Student: The target is small ribosomal subunit protein uS8 from a candidate division WOR-3 bacterium: MDAFADFLTRIRNGFRIRQREVSAPYARMKYELARVLLEEGFISNFQVEGEGHHKRIIISLKYDEDGASVIRGIEMISRQSRRLHVGVDQIPKVIGGLGVAVLTTSRGVMTDRDARRKRVGGEPICKVW

The starting minibinder is: MPLEMTPDVRVDLKIAIKLLELYVKAVREAAGSEDDDERRKYAKEAERYADDLITVLKQILDQ

Computed backbone of the complex, before any changes:
Amino acid sequence: MDAFADFLTRIRNGFRIRQREVSAPYARMKYELARVLLEEGFISNFQVEGEGHHKRIIISLKYDEDGASVIRGIEMISRQSRRLHVGVDQIPKVIGGLGVAVLTTSRGVMTDRDARRKRVGGEPICKVW
Amino acid sequence: MPLEMTPDVRVDLKIAIKLLELYVKAVREAAGSEDDDERRKYAKEAERYADDLITVLKQILDQ
């Protein structure tokens, strides 16, 4: 089971059942995604707790004033083919531009918007909207 | 089972309408293009908007 895909599923399920927060075992990529989600306003907060193999990442889920989930969807970008590095001009738009693509790049994990601003390409890892 | 107009559904419906508007615009641009490369570009955009719309509609049904 892909641990990153499991993390996205925990977030989706948490929103579906109206949880305040979700947790998962810590991993650097989960931390980097959480940072991006926080910066983009998709989550209200995140924390890392514990040490060693007990280390966990905790995501505070965000709902708007009407009670709708701020994250409408979050999906892995397929790995059925090989990992695909894309240039700046090939970075996909998510949900007509209403969402973001999150990429790994030589300059860190960032959104499609930040990648374009910094003129770097990278490997898209998930879509959020 | 009737679909309730929850806040989640309302937001997703607004997104779906926007995507349909973008799709129609892309189709019109492709139809009006004088250049084969430009036409192909807009046709690809229309395909992406349609795929996105299907995703959002399935999301609505899953609520």

Where do they meet?

Tutor: The site combines strand residues of the target, including Arg72 and Trp129, with loops carrying Arg18, Asp66 to Ser69, and Lys93 to Leu98. Every structure and binding effect discussed here is predicted, and none is measured.

On the binder's first helix, Asp8 forms salt bridges with target Arg18 and Arg72 and hydrogen-bonds to the Ser69 backbone. Binder Asp12 also pairs with Arg72, while Pro7, Val11 and Leu19 supply packing. The binder's second helix lies against target Ile95 and Gly96 through Tyr49, Asp52 and Val56, and its Gln59 hydrogen-bonds to the Arg72 backbone.

Student: What happens with D52V and T55A?

Tutor: The pair is expected to hurt badly. In the starting binder, Asp52 rests against target Ile95 and hydrogen-bonds to the Gly96 backbone, while Thr55 only grazes target Glu75 and Trp129. The variant has no reliable binding pose. Valine's branched side chain may fit poorly so near the loop, but the two mutations cannot be separated here.

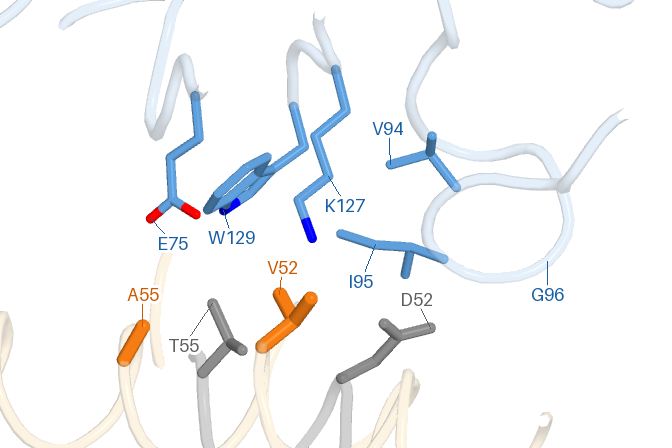
D52V and T55A near target Glu75, Ile95, Gly96 and Trp129, with old side chains in gray, new ones in orange and target residues in blue. In every panel, a dashed line is a polar contact in that particular model; the text goes by what most predictions agree on, which may be fewer bonds.

Student: And D12E with T55A?

Tutor: This is also expected to hurt a great deal. Binder Asp12 has a salt bridge with target Arg72, and the variant cannot be placed with confidence. Glutamate keeps the charge, though its extra length could misalign it. T55A appears in both variants so far, so it may contribute too.

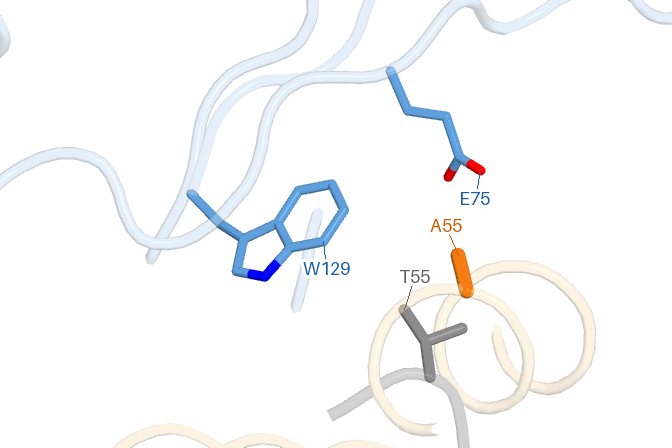
T55A beside target Glu75 and Trp129.

Student: What about R48E?

Tutor: It is expected to help, and this variant becomes the best design so far. Neither arginine nor glutamate at this second-helix position makes a lasting contact with the target, so contacts don't explain the gain. One possibility is that a more negative binder suits a site bearing arginine and lysine.

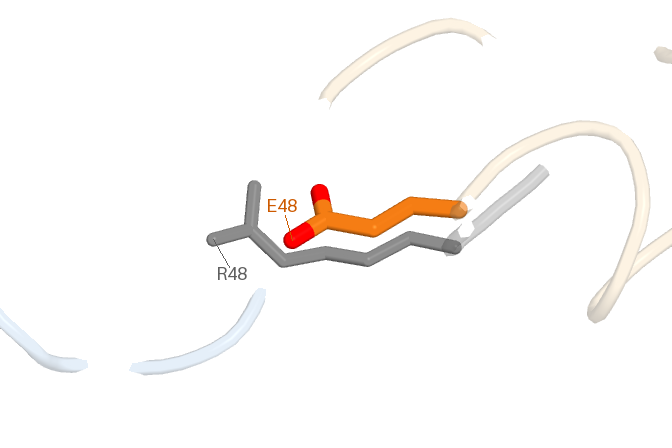
R48E, with no target residue close enough to show.

Student: With Glu48 in place, how do V11W and V56M fare?

Tutor: Together they are expected to hurt severely. Binder Val11 sits against target Arg72 and binder Val56 against target Ile95, and no dependable pose remains once both are replaced. The new side chains are larger, tryptophan especially, so either could crowd the interface.

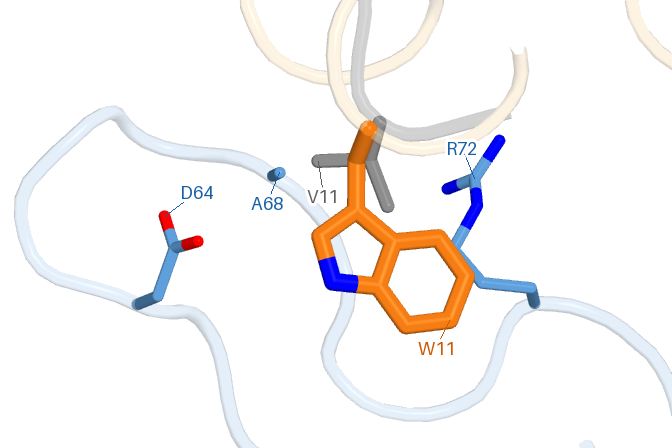
V11W near target Asp64, Ala68 and Arg72.

Student: What does L19Y do?

Tutor: On its own, it is expected to hurt badly. Leu19, on the binder's first helix, makes a hydrophobic contact with target Ile95. With tyrosine there, the model finds no convincing arrangement. A rigid ring with a polar tip probably fits this space less well than leucine does.

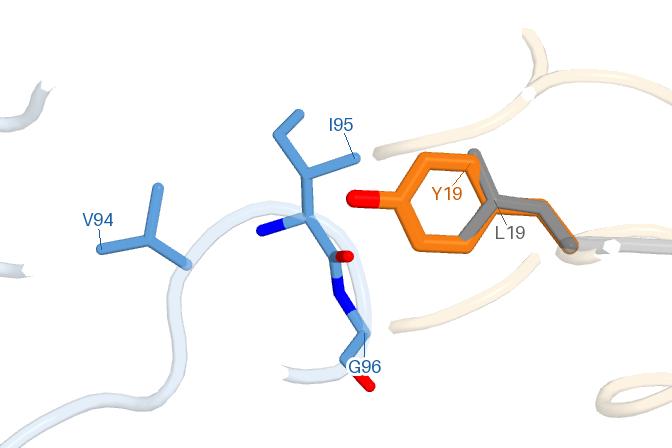
L19Y laid onto the earlier design's pose, near target Val94, Ile95 and Gly96.

Student: And K44R?

Tutor: It is expected to make essentially no difference, so it is not kept. This second-helix position has no steady contact with the target as either lysine or arginine, and the swap preserves the positive charge.

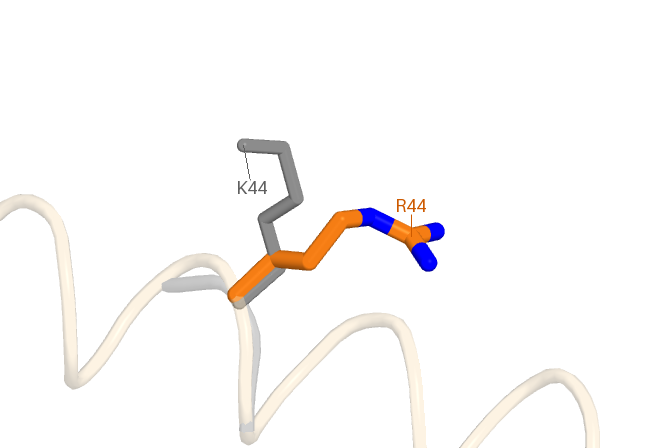
K44R, with no target residue within drawing range.

Student: How about D12P with L22V?

Tutor: That combination is expected to hurt heavily, leaving no trustworthy pose. Proline removes the charge that pairs binder Asp12 with target Arg72, and it tends to disrupt a helix. Binder Leu22 only brushes target Gly96, so D12P looks the likelier cause, although neither mutation is tested alone.

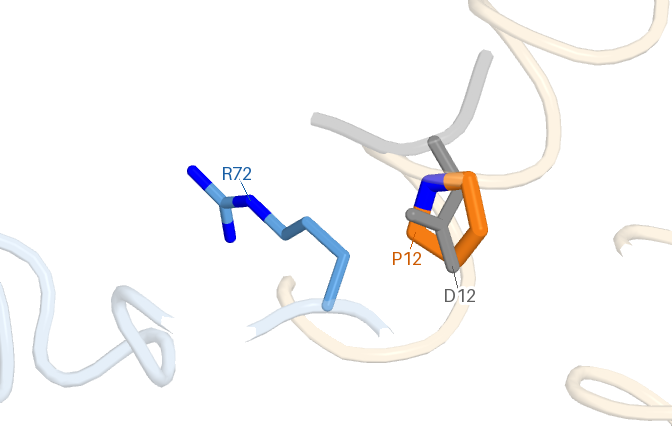
D12P beside target Arg72.

Student: What comes of D52G?

Tutor: This mutation is expected to help, giving a new best design so far. The binder gives up Asp52's hydrogen bond to the target's Gly96 backbone, and glycine hardly touches Ile95 or Gly96. Other contacts appear, however: binder Leu19 meets target Leu98, binder Glu48 meets target Lys93, and binder Thr55 meets target Ile95. Removing the side chain probably lets the helix settle closer to the loop, which would outweigh the lost bond.

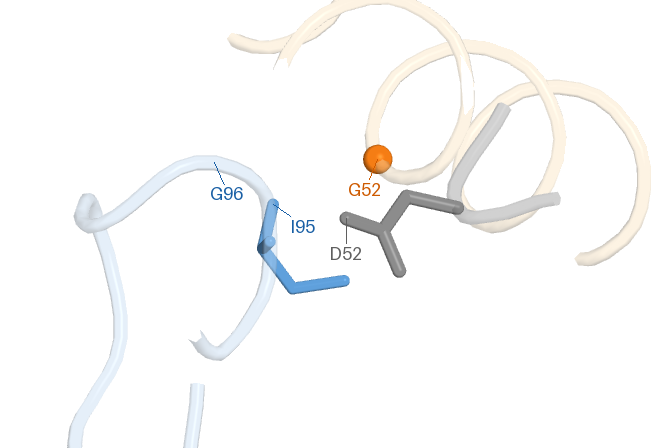
D52G beside target Ile95 and Gly96.

Student: From that design, what about G52V?

Tutor: Valine is expected to hurt sharply. Where binder Gly52 leaves room next to target Ile95 and Gly96, Val52 gives no confident placement. This isolates a substitution seen earlier in a pair, and suggests that a hydrophobic neighbour is not enough when the space is tight.

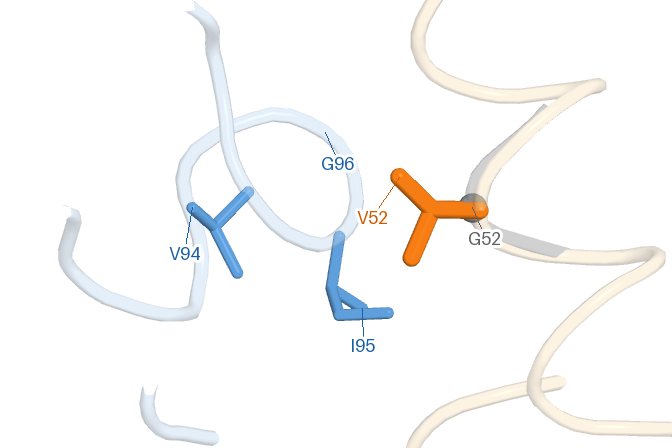
G52V laid onto the earlier design's pose, near target Val94, Ile95 and Gly96.

Student: And I15M together with E45K?

Tutor: They are expected to help, and both join the best design so far. Ile15 on the binder's first helix only skims target Arg72, Ile95 and Leu98, whereas Met15 packs against Leu98. Methionine's longer, flexible chain plausibly reaches that hydrophobic surface better. Binder position 45 makes no steady target contact before or after, but its share of the gain is unknown.

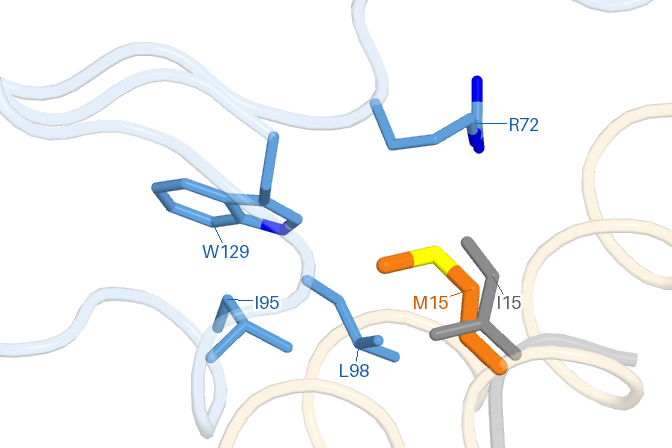
I15M among target Arg72, Ile95, Leu98 and Trp129.

Student: What is the effect of K18Y in the binder?

Tutor: It is expected to hurt greatly. In the best design so far, Lys18 on the first helix lies against target Leu98, presumably using the hydrocarbon part of its side chain. With tyrosine, the pose becomes unreliable, perhaps because a ring cannot follow the same path.

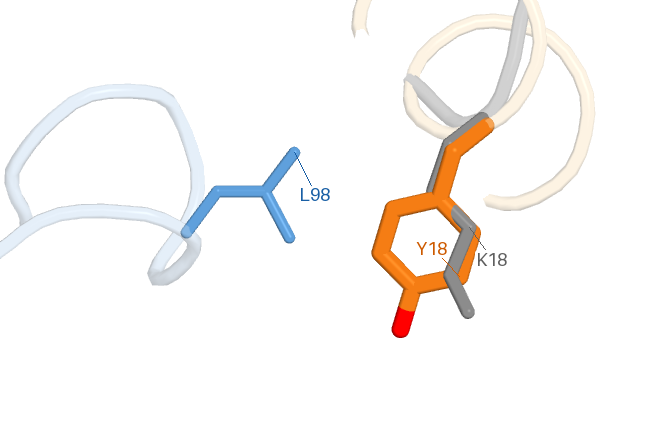
K18Y laid onto the earlier design's pose, beside target Leu98.

Student: And K18V?

Tutor: Valine is expected to hurt badly as well, again with no credible pose. It may be too short to replace binder Lys18 against target Leu98. Both replacements lack lysine's flexible reach and its charge, and either property could matter.

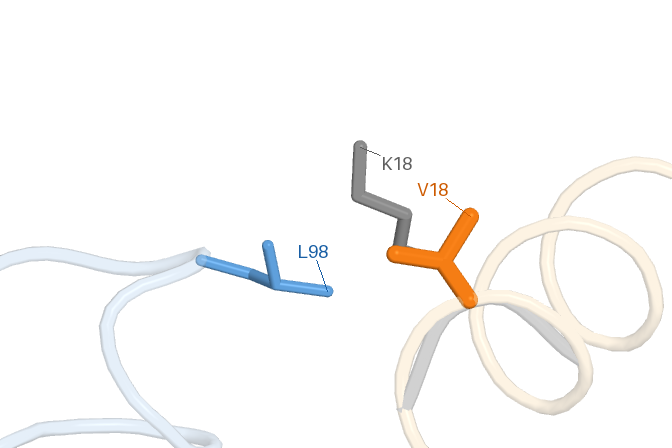
K18V laid onto the earlier design's pose, beside target Leu98.

Student: What happens with P7K?

Tutor: It is expected to hurt, though less drastically. Pro7, at the start of the binder's first helix, nestles against target Asp66 and Ala68. Lys7 still touches Asp66 and adds a hydrogen bond to its backbone, but loses Ala68. Binder Asp8 also loses its bond to the target's Ser69 backbone. Compact proline may hold this end of the helix in position for its neighbour.

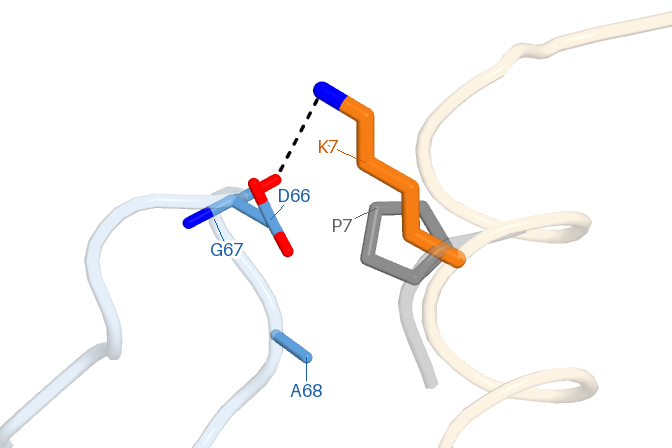
P7K near target Asp66, Gly67 and Ala68.

Student: How does G52F fare?

Tutor: Phenylalanine is expected to hurt a lot. Unlike glycine, it packs against target Ile95 and Trp129, but the binder loses Glu48's contact with target Lys93, Thr55's with Ile95, and a hydrogen bond from Gln59 to Trp129. The ring seems to prop the second helix away, gaining contacts at the expense of its neighbours.

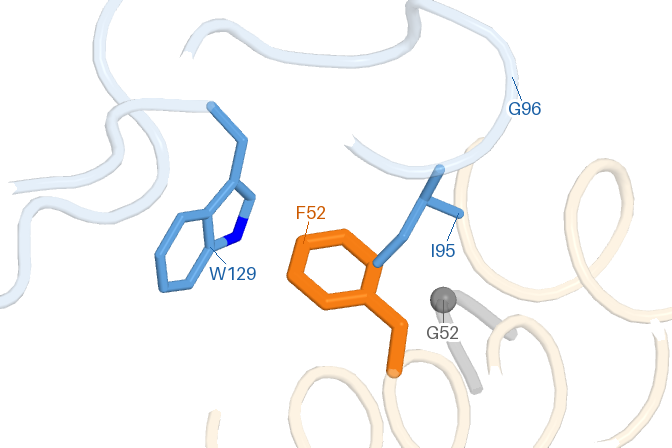
G52F near target Ile95, Gly96 and Trp129.

Student: What about L19A with G52E?

Tutor: These mutations are expected to hurt. Binder Leu19 covers target Ile95 and Leu98, while Ala19 scarcely reaches Ile95. Binder Glu52 touches Ile95 and hydrogen-bonds to its backbone, and the first helix gains contacts through Met15 with target Arg72 and Ile95, and through Lys18 with Ile95. Meanwhile, binder Glu48, Tyr49 and Thr55 lose their packing on the target loop. The binder appears to shift, which could reflect lost bulk at 19, added bulk at 52, or both.

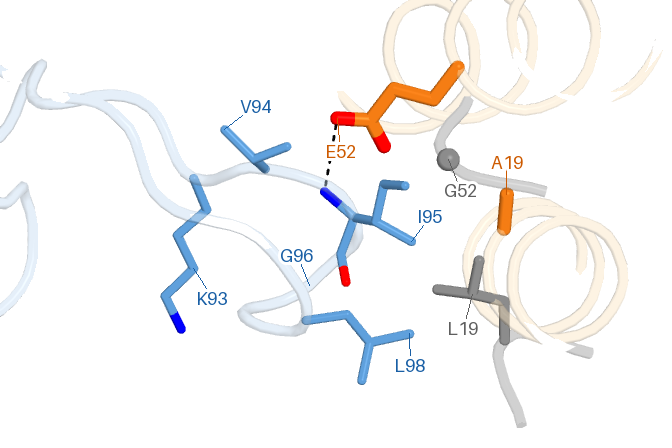
G52E and L19A near target Lys93, Ile95, Gly96 and Leu98.

Student: And P7Y with E48K?

Tutor: This variant is expected to hurt severely, and its pose is uncertain. Tyrosine puts a large ring where binder Pro7 fits against target Asp66 and Ala68. Lysine puts a positive charge where binder Glu48 touches target Lys93, which could cause repulsion. Either might be responsible.

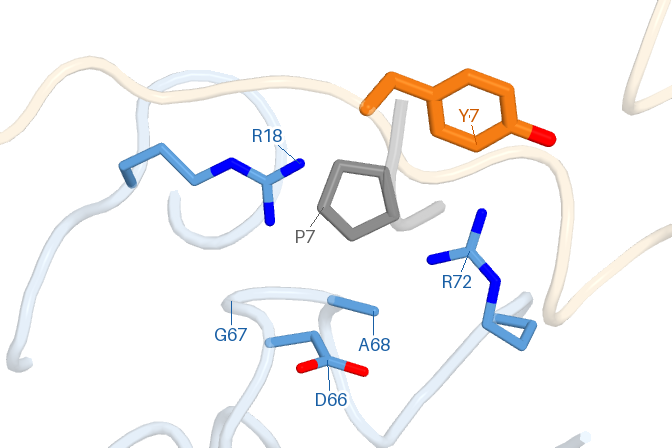
P7Y laid onto the earlier design's pose, near target Arg18, Asp66, Ala68 and Arg72.

Student: What do D8S and Y49P do?

Tutor: They are expected to hurt substantially. Binder Ser8 loses aspartate's salt bridges with target Arg18 and Arg72 and its bond to the Ser69 backbone, keeping only faint contacts. Binder Pro49 loses tyrosine's packing on target Gly96 and may distort the second helix. Binder Pro7 also slips off target Ala68. New hydrogen bonds from binder Glu48 to the target's Ile95 and Gly96 backbone, and packing of binder Met15 on target Arg72, apparently don't compensate. The loss cannot be assigned to either mutation alone.

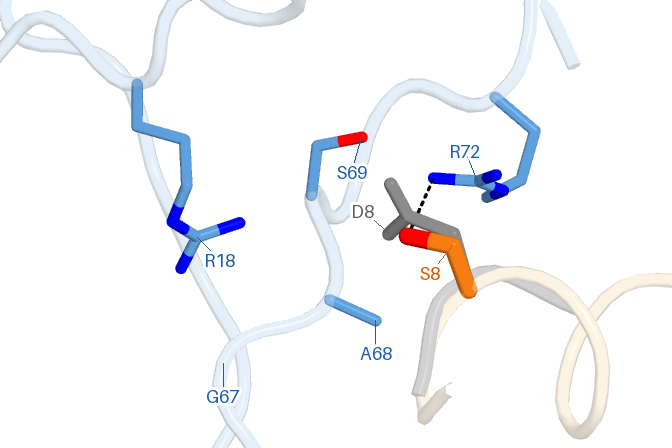
D8S near target Arg18, Ala68, Ser69 and Arg72.

Student: Which design comes out best overall?

Tutor: The one carrying I15M, E45K, R48E and D52G. It is predicted to bind far better than the starting design, with a confidently modelled interface. Its sequence is: MPLEMTPDVRVDLKMAIKLLELYVKAVREAAGSEDDDERRKYAKKAEEYADGLITVLKQILDQ

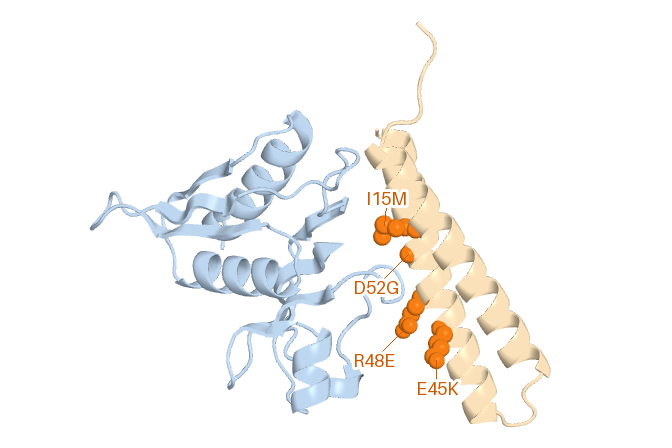
The final complex, with the target in pale blue, the binder in pale orange and side chains that differ from the start as orange spheres.

Student: So what does this target want from a binder?

Tutor: The predictions favor an acidic patch facing target Arg18 and Arg72, supplied by binder Asp8 and Asp12 and flanked by compact Pro7 and Val11. At the end of the binder's second helix, Gln59 hydrogen-bonds to target Trp129 and the Arg72 backbone. Most of these residues are changed only in pairs, or not at all, so their individual importance is less certain.

Around target Ile95 and Leu98, the predictions favor side chains with nonaromatic hydrocarbon surfaces: binder Met15, Lys18, Leu19, Thr55 and Val56. Binder Tyr49 covers target Gly96, and glutamate is preferred at binder position 48, near target Lys93. Position 52 does best as glycine, apparently because it leaves room for the target's loop.

They argue against valine or phenylalanine at binder position 52, tyrosine at 18 or 19, valine at 18 and lysine at 7, and less directly against prolines within the helices. A new contact or hydrogen bond is a poor trade when it costs the neighbouring residues their fit.